# Substitutions in a nanobody against human HMCES

Target, the human abasic site processing protein HMCES: CGRTSCHLPRDVLTRACAYQDRRGQQRLPEWRDPDKYCPSYNKSPQSNSPVLLSRLHFEKDADSSERIIAPMRWGLVPSWFKESDPSKLQFNTTNCRSDTVMEKRSFKVPLGKGRRCVVLADGFYEWQRCQGTNQRQPYFIYFPQIKTEKSGSIGAADSPENWEKVWDNWRLLTMAGIFDCWEPPEGGDVLYSYTIITVDSCKGLSDIHHRMPAILDGEEAVSKWLDFGEVSTQEALKLIHPTENITFHAVSSVVNNSRNNTPECLAPV

Starting binder, a nanobody (VHH): EVQLVESGGRLVRTGGSLRLSCAASGRTFSTYAMGWFRQAPGKEREVVAAISWSGGITWHADFVKGRFTISRDNAKNTVYLQMNSLKPEDTAVYYCAARAYTLYDSPKEYDYWGQGTQVTVSS

Predicted complex (target, then binder):
């Protein structure tokens, strides 16, 4: 998983993240660093995307079931990294394989500190290799959506009415992530960064790609992954598995160039 | 945190019409998507219709298409189900339910429920 769409305006995104805390109270996640949120149909590694994490990471004695939403850099920078430029990290931290997460220091250490997050997206892109050719067919992959009355067309050139019909009730994809906090050696703000945990693809996606993000399907899974105050690492890792509750459609090659940020990136072909 | 009270259920003849109301109290009604559900004896509760927090998006089950219409009046903190061309198979207890902002077609996704109102459609 190396490309996502996360294009909702902040208010729509925030409403899509409404949740209940452990006492059953309806809440919206509280934003940190909202000005760093950069919506786009075409997000790539090193860009910022919003993640959910427990309020307990920021406030002593906070209810660990309460959620913060914050933009973080895609591509985990370990807290022990000593160079001044994160782009000089000599290994790829865009994804973290679930089968080796406890063997890799870059992921094991922050996971042991409870640094679990939920990575938010409209959906993700994968490129299918066709046997016997170098052609690659991109697909947009996302949770199944309710077919509402007067349904709009995904990715159509936008009237506000079409956009609202598709996206105002969109179910966001929720992926399991690990984050870390890095203090630049020359000073400046702490860098928050994340990796997306991956698993073997479910049967429904296996013809597209052999790996998929670990998807947290439903509020119970999301709550348990986030709540490092009440849910141990061992119990949280039981949530990491493939899901068949996923759908997709083919998209044009417009998405191939990460500079393209238009609805055409995710429009069906 | 929201309390829901359904009203308007009664006995009607086949082909008749009925409007159900659900009055909400408590937290701000306009933050909730609302749904109407029904449960006949011995059957599972099923979604009939749903409406988003703003009223801009609606959904109706296929078995009621063209016959039932969900609507809301945020000024009166009320959601409605207009039921036309009633059939005996519409006989059930009808429930109003709420969740934050977005609508779903499954009872599991709704957090707050009313006590229900009986609709009986005679032959």
């Amino acid at each position: 998983c190396g490309r996502t769409s996360c294009h909702l305006p902040r208010d729509v995104l925030t409403r899509a993240c409404a949740y209940q805390d452990r006492r059953g109270q309806q809440r919206l996640p509280e934003w940190r660093d909202p000005d760093k949120y950069c919506p786009s149909y075409n997000k790539s590694p090193q860009s910022n995307s919003p993640v959910l994490l427990s309020r307990l990471h920021f406030e002593k004695d906070a209810d660990s079931s309460e959620r913060i939403i914050a933009p973080m850099r895609w591509g985990l920078v370990p807290s022990w990294f000593k160079e001044s430029d994160p782009s000089k990290l000599q290994f790829n931290t865009t994804n973290c394989r679930s089968d080796t997460v406890m063997e890799k220091r870059s992921f094991k250490v922050p996971l042991g500190k409870g640094r679990r997050c939920v990575v938010l997206a409209d959906g993700f892109y994968e490129w299918q290799r066709c046997q016997g050719t170098n052609q690659r067919q991109p697909y947009f992959i996302y949770f199944p959506q309710i077919k509402t009355e007067k349904s709009g067309s995904i990715g159509a050139a936008d009237s506000p009415e079409n956009w609202e019909k598709v996206w105002d009730n969109w179910r966001l994809l929720t992926m399991a992530g690990i984050f870390d906090c890095w203090e630049p050696p020359e000073g400046g703000d702490v860098l928050y960064s994340y990796t997306i945990i991956t698993v073997d693809s479910c049967k429904g996606l296996s013809d597209i790609h052999h790996r998929m993000p670990a998807i947290l399907d439903g509020e119970e899974a999301v709550s348990k992954w986030l709540d490092f105050g009440e849910v141990s690492t061992q119990e949280a890792l039981k949530l990491i598995h493939p899901t068949e509750n996923i759908t997709f459609h083919a998209v044009s090659s417009v998405v191939n160039n990460s500079r393209n940020n238009t609805p055409e990136c995710l429009a069906p072909v | 945190e929201v309390q829901l009270v359904e009203s308007g259920g009664r006995l009607v003849r086949t082909g008749g019409s009925l409007r159900l109301s659900c009055a909400a109290s408590g937290r701000t009604f306009s933050t909730y998507a609302m749904g109407w559900f029904r449960q006949a004896p011995g059957k599972e509760r099923e979604v009939v219709a749903a409406i988003s927090w703003s009223g801009g998006i609606t959904w109706h089950a296929d078995f009621v298409k063209g016959r039932f219409t969900i609507s809301r009046d945020n000024a009166k903190n009320t959601v409605y189900l207009q039921m036309n061309s009633l059939k005996p198979e519409d006989t059930a207890v009808y429930y109003c339910a709420a969740r934050a902002y977005t609508l779903y077609d499954s009872p599991k996704e709704y957090d707050y429920w009313g006590q229900g109102t009986q609709v009986t459609v005679s032959s």

Numbering is sequential along each chain and follows no antibody scheme. The binder's CDR2 loop meets target R15, I146, T148, E149, D168 and N169. Its CDR3 loop shares R15, I146 and N169 and extends to target A18, Q20 and L28. None of these binders has been made or assayed; all structures and outcomes are computed.

## 1. R27F, A100S, T102R

Binder R27, in CDR1, has no stable target contact. In CDR3, A100 grazes target A18 and Q26, and T102 rests on target N169. Should these substitutions be made, recognition is predicted to stay about the same, so the starting design stands.

S100 hydrogen-bonds to target Q26, and the longer R102 reaches the backbone of target A16 and W170. These bonds may only repay the cost of removing water from polar groups.

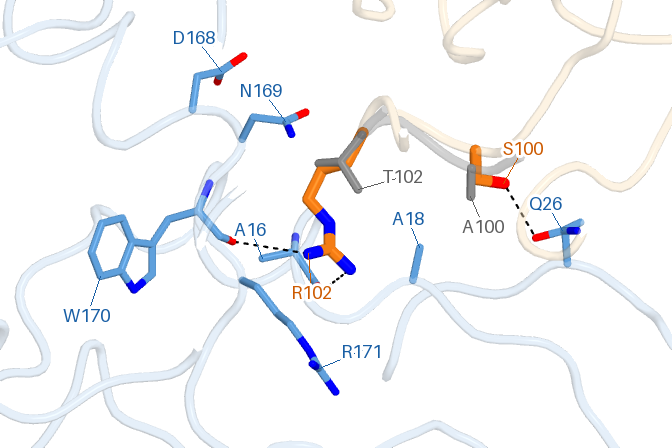
T102R and A100S near target A16, Q26, N169 and W170, with old side chains gray, new ones orange and target residues blue. Throughout, dashed lines are the polar contacts of just the one model drawn; a bond that most other predictions lack is treated as absent in the text.

## 2. I57L, A100S

Binder I57, in CDR2, lies against target T148, D168 and N169, while A100 skims target A18 and Q26. The pair makes predicted binding slightly weaker and is set aside.

S100 again bonds to Q26, but L57 loses D168. Leucine branches farther from the backbone than isoleucine and may fit this surface less well.

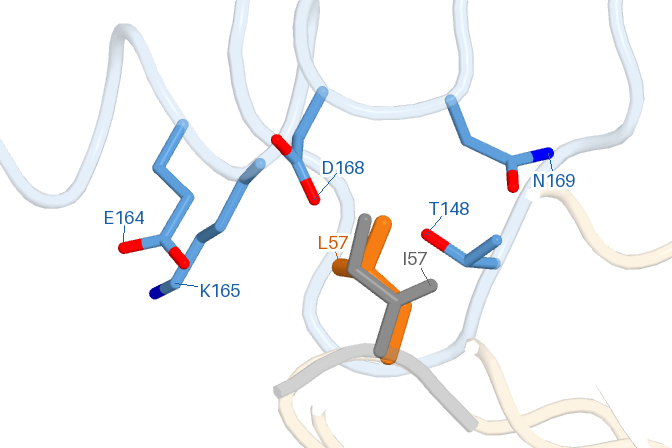
I57L beside target T148, D168 and N169.

## 3. S54E, A100S, L103F

Binder S54, in CDR2, has no lasting contact, and A100 brushes target A18 and Q26. In CDR3, L103 touches target I146 and makes a backbone hydrogen bond to target N169. This variant is a keeper: it is predicted to bind better and becomes the best design so far.

F103 retains that bond and spreads over target I146, T148 and N169. S100 bonds to Q26, E54 stays free, and the backbone of binder G55 and G56 bonds to target S151. Broader packing or these bonds could explain the gain.

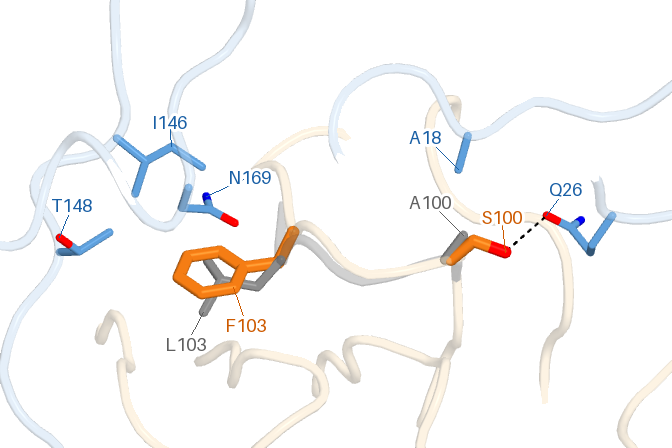
L103F and A100S with target A18, Q26, I146, T148 and N169.

## 4. R27F, E54S, R99K

Binder R27, E54 and R99, one in each CDR, all lack steady target contacts. The predicted change in binding is a large decrease, and the variant is discarded.

The nanobody can no longer be placed reliably on the target, so contacts cannot explain the result. R99 might support the shape of CDR3, but its effect is not isolated.

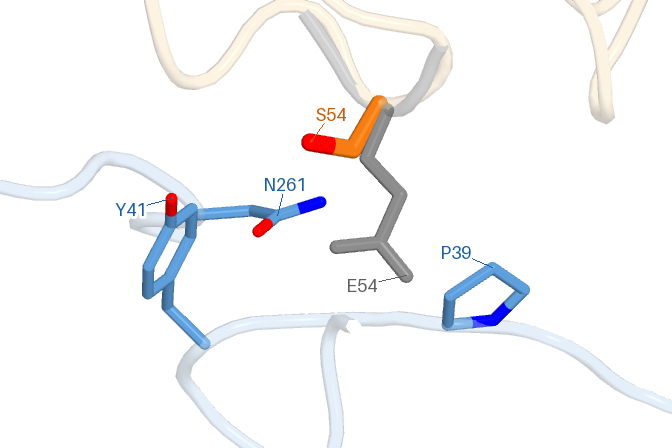
E54S near target P39, Y41 and N261, with the old binder overlaid on the new pose.

## 5. Y32Q, W53E, I57Q, T58Y, W59V

Binder Y32, in CDR1, touches target Q26. In CDR2, W53 rests on target R15, W59 on I146, and I57 on T148, K165, D168 and N169, while T58 hydrogen-bonds to target E149. Relative to the best design so far, the modelled interaction is far weaker, and nothing is retained.

No trustworthy binding arrangement emerges. Replacing three aromatic rings and an isoleucine probably removes much of the packing surface, though no single substitution can be blamed.

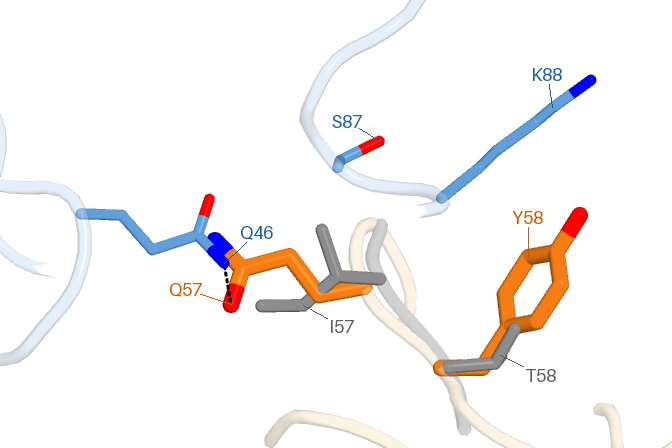
I57Q and T58Y near target Q46, S87 and K88, with the old binder overlaid on the new pose.

## 6. R27F, E54S, S100Q, T102Q, F103L

Binder R27 and E54 have no regular target partners. S100 bonds to target Q26, T102 touches N169, and F103 covers I146, T148 and N169. With all five substitutions, recognition is expected to improve slightly, and they are carried forward.

Q100 lies against target A18 and Q26. Q102 touches target A16 and N169 and bonds to the W170 backbone, a reach that may outweigh the smaller footprint of L103 and the loss of the G55 and G56 bonds to target S151. F27 and S54 make no stable contacts, and their tolerance here casts suspicion on R99K in variant 4.

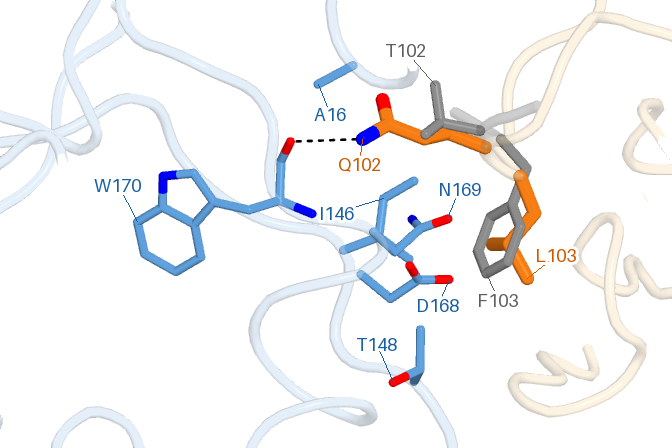
F103L and T102Q with target A16, I146, N169 and W170.

## 7. Q100P, S106R

Binder Q100 sits on target A18 and Q26, while S106, also in CDR3, has no settled contact. The pair makes predicted binding about the same and is not adopted.

P100 keeps both partners, and R106 finds none. Binder Y32 gains a hydrogen bond to target Q26 as binder D111 loses one, suggesting an even trade.

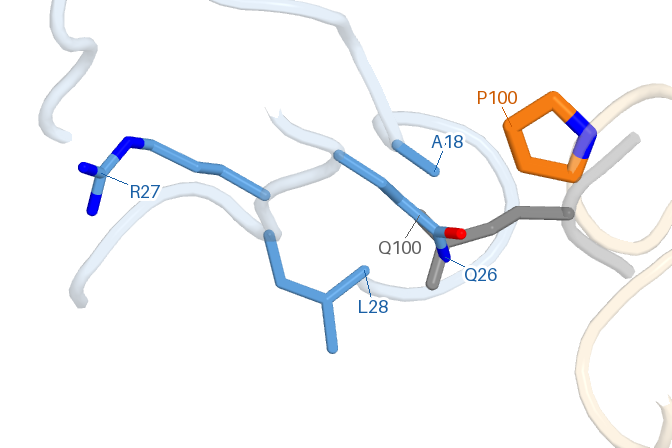
Q100P beside target A18, Q26 and L28.

## 8. R99K, Q100G, L103F

Binder R99 has no steady partner, Q100 contacts target A18 and Q26, and L103 meets target I146 and N169. This variant is dropped, as it is predicted to bind slightly worse.

F103 adds packing against N169, but K99 only grazes A18, and G100 hardly reaches A18 or Q26. Glycine removes a side chain and may loosen the loop. K99 does not upset the pose here, so any role it has in variant 4 seems to depend on context.

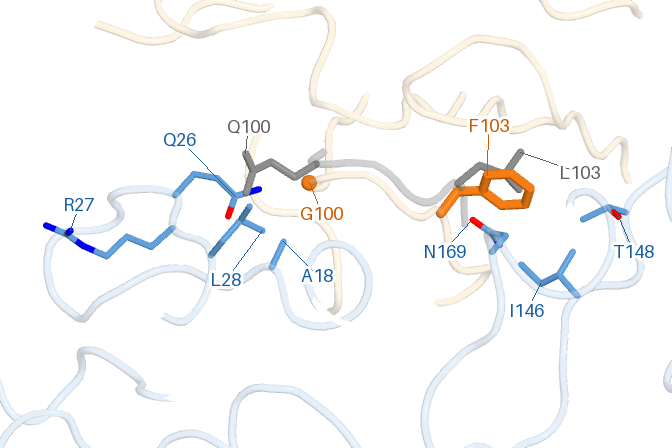
L103F and Q100G with target A18, Q26, I146 and N169.

## 9. L103M, D105E, S106R

In CDR3, L103 and D105 both touch target I146, L103 also bonds to target N169, and S106 is unengaged. Computed binding shows an increase, making this the best design so far.

M103 keeps the backbone bond and leans on N169, while E105 stays on I146. R106 forms a salt bridge with target D217, although it also nears the positive target R171. The charge pairing may help, but R106 forms no such bridge in variant 7, so its neighbours probably matter.

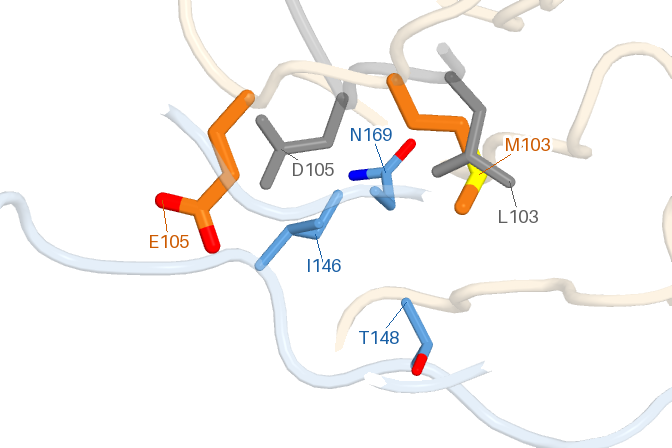
L103M and D105E beside target I146, T148 and N169.

## 10. W59Y

Binder W59 lies across target I146 and K147. Compared with the best design so far, W59Y makes the predicted interaction neither stronger nor weaker, so W59 stays.

Y59 holds I146 but not K147. Binder T58 and H60 each lose a bond to target E149, while binder Y32 and K108 gain bonds to target Q26 and D217. The smaller ring appears sufficient for I146.

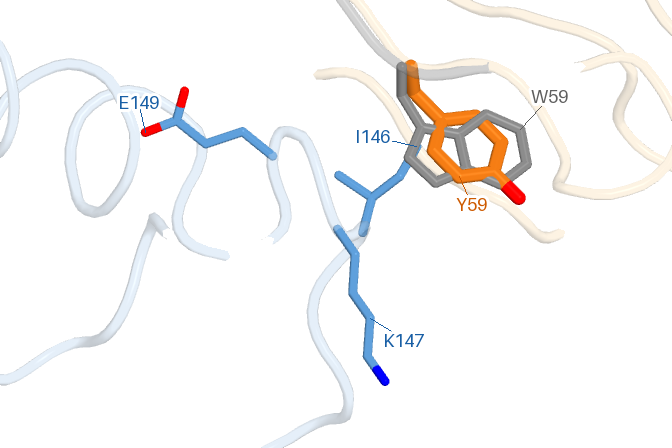
W59Y with target I146, K147 and E149.

## 11. W59Y, D111N

Binder W59 covers target I146 and K147. D111, in CDR3, touches target Q20 and bonds to Q26. Should both be replaced, recognition is predicted to improve, and both substitutions are kept.

Y59 again rests on I146, and N111 hydrogen-bonds to Q20. Since W59Y alone is neutral, the gain points to D111N, at least alongside Y59. An uncharged amide can both donate and accept hydrogen bonds, which may suit this glutamine.

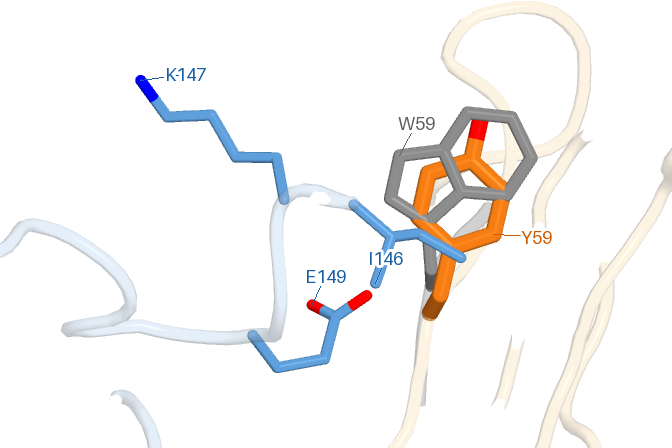
W59Y in this variant, beside target I146, K147 and E149.

## 12. E109D

Binder E109, in CDR3, has no persistent target contact. E109D makes modelled binding essentially no different and is not taken up.

D109 also stays clear of the target, which probably explains why shortening the acid matters little.

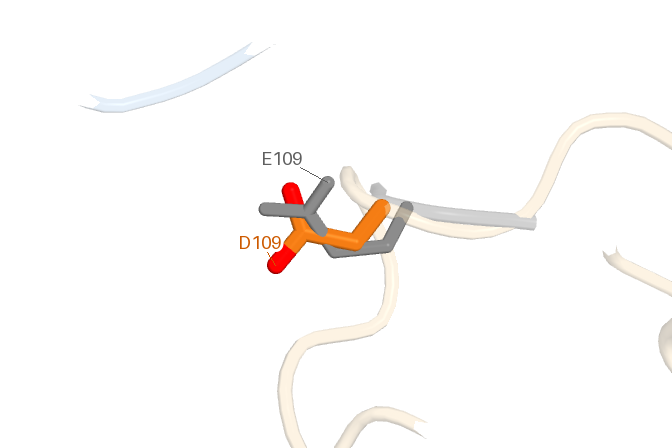
E109D, with no target residue near enough to draw.

## 13. Y32F

Binder Y32 now only brushes target Q26. The Y32F variant brings no predicted gain or loss, and tyrosine remains.

F32 settles against Q26, suggesting that the hydroxyl is dispensable in this design.

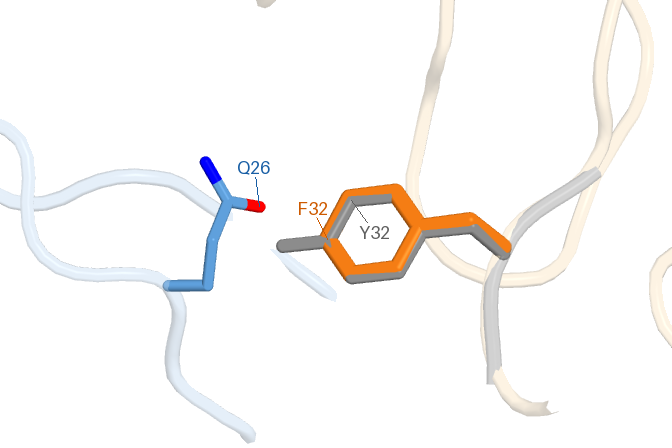
Y32F beside target Q26.

## 14. M103I

Binder M103 rests on target N169 and bonds to it through the backbone. The expected change in binding is negligible, so methionine stays.

I103 preserves the bond and shifts its packing to target I146. Binder R106 loses its bridge to target D217, while binder W53 and I57 gain contacts with target D168, which may compensate.

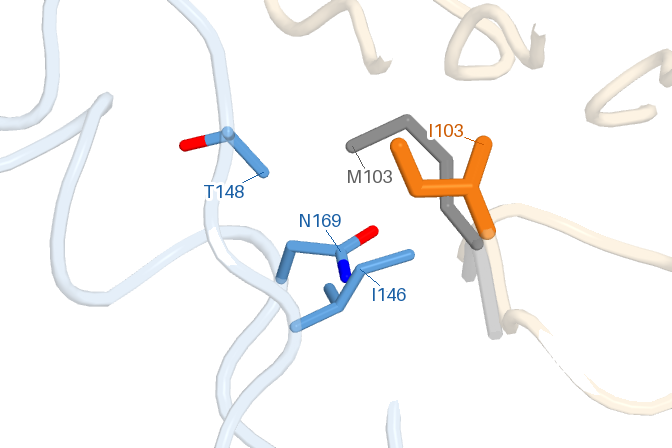
M103I with target I146, T148 and N169.

## 15. Q100P, E109D

Binder Q100 now touches only target A18, and E109 has no stable partner. Relative to the best design so far, the pair makes the predicted interaction stronger and is adopted.

P100 covers A18 and Q26, binder T31 and Y32 both bond to target Q26, and D109 skims target R171 and G218. Proline may stiffen CDR3 in a useful shape. E109D alone is neutral, which implicates Q100P, but proline brings no gain in variant 7, so the benefit seems to depend on surrounding residues.

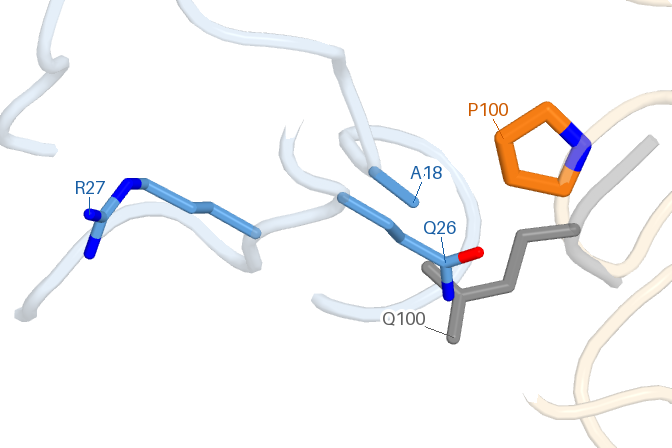
Q100P beside target A18, Q26 and R27.

## The resulting design

Variant 15 is the best overall and is predicted to bind far better than the start. It carries R27F, W59Y, A100P, T102Q, L103M, D105E, S106R, E109D and D111N.

Final sequence: EVQLVESGGRLVRTGGSLRLSCAASGFTFSTYAMGWFRQAPGKEREVVAAISWSGGITYHADFVKGRFTISRDNAKNTVYLQMNSLKPEDTAVYYCAARPYQMYERPKDYNYWGQGTQVTVSS

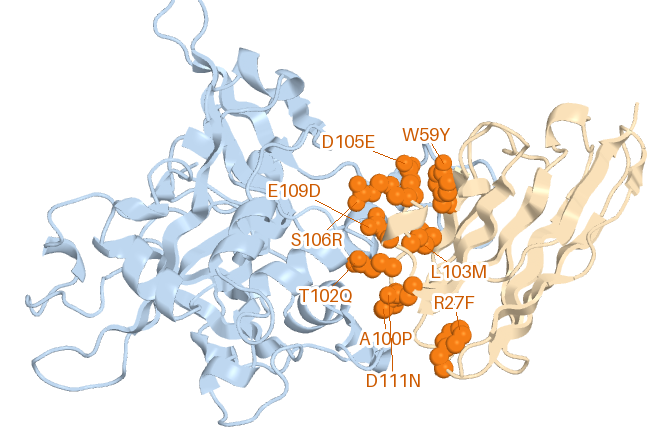
The whole final complex, with the target pale blue, the binder pale orange and side chains that differ from the start as orange spheres.

## What HMCES wants from a binder

Around CDR2, the predictions favor keeping an aromatic W53 on target R15, isoleucine at 57 against target T148 and D168, and tyrosine or tryptophan at 59 on target I146. Binder T58 and framework H60 supply hydrogen bonds to target E149.

In CDR3, they favor proline at 100 over target A18 and Q26, given suitable neighbours, and glutamine at 102 reaching the target W170 backbone. Position 103 accepts several hydrophobic side chains, all preserving the backbone bond to target N169. A neutral amide at 111 suits target Q20. E105 on target I146 and R106 near target D217 are supported only in combination with M103, and the salt bridge appears replaceable.

The predictions argue against stripping the CDR1 and CDR2 packing residues together. More tentatively, because each comes with other substitutions, they disfavor leucine at 57, lysine at 99 and glycine at 100.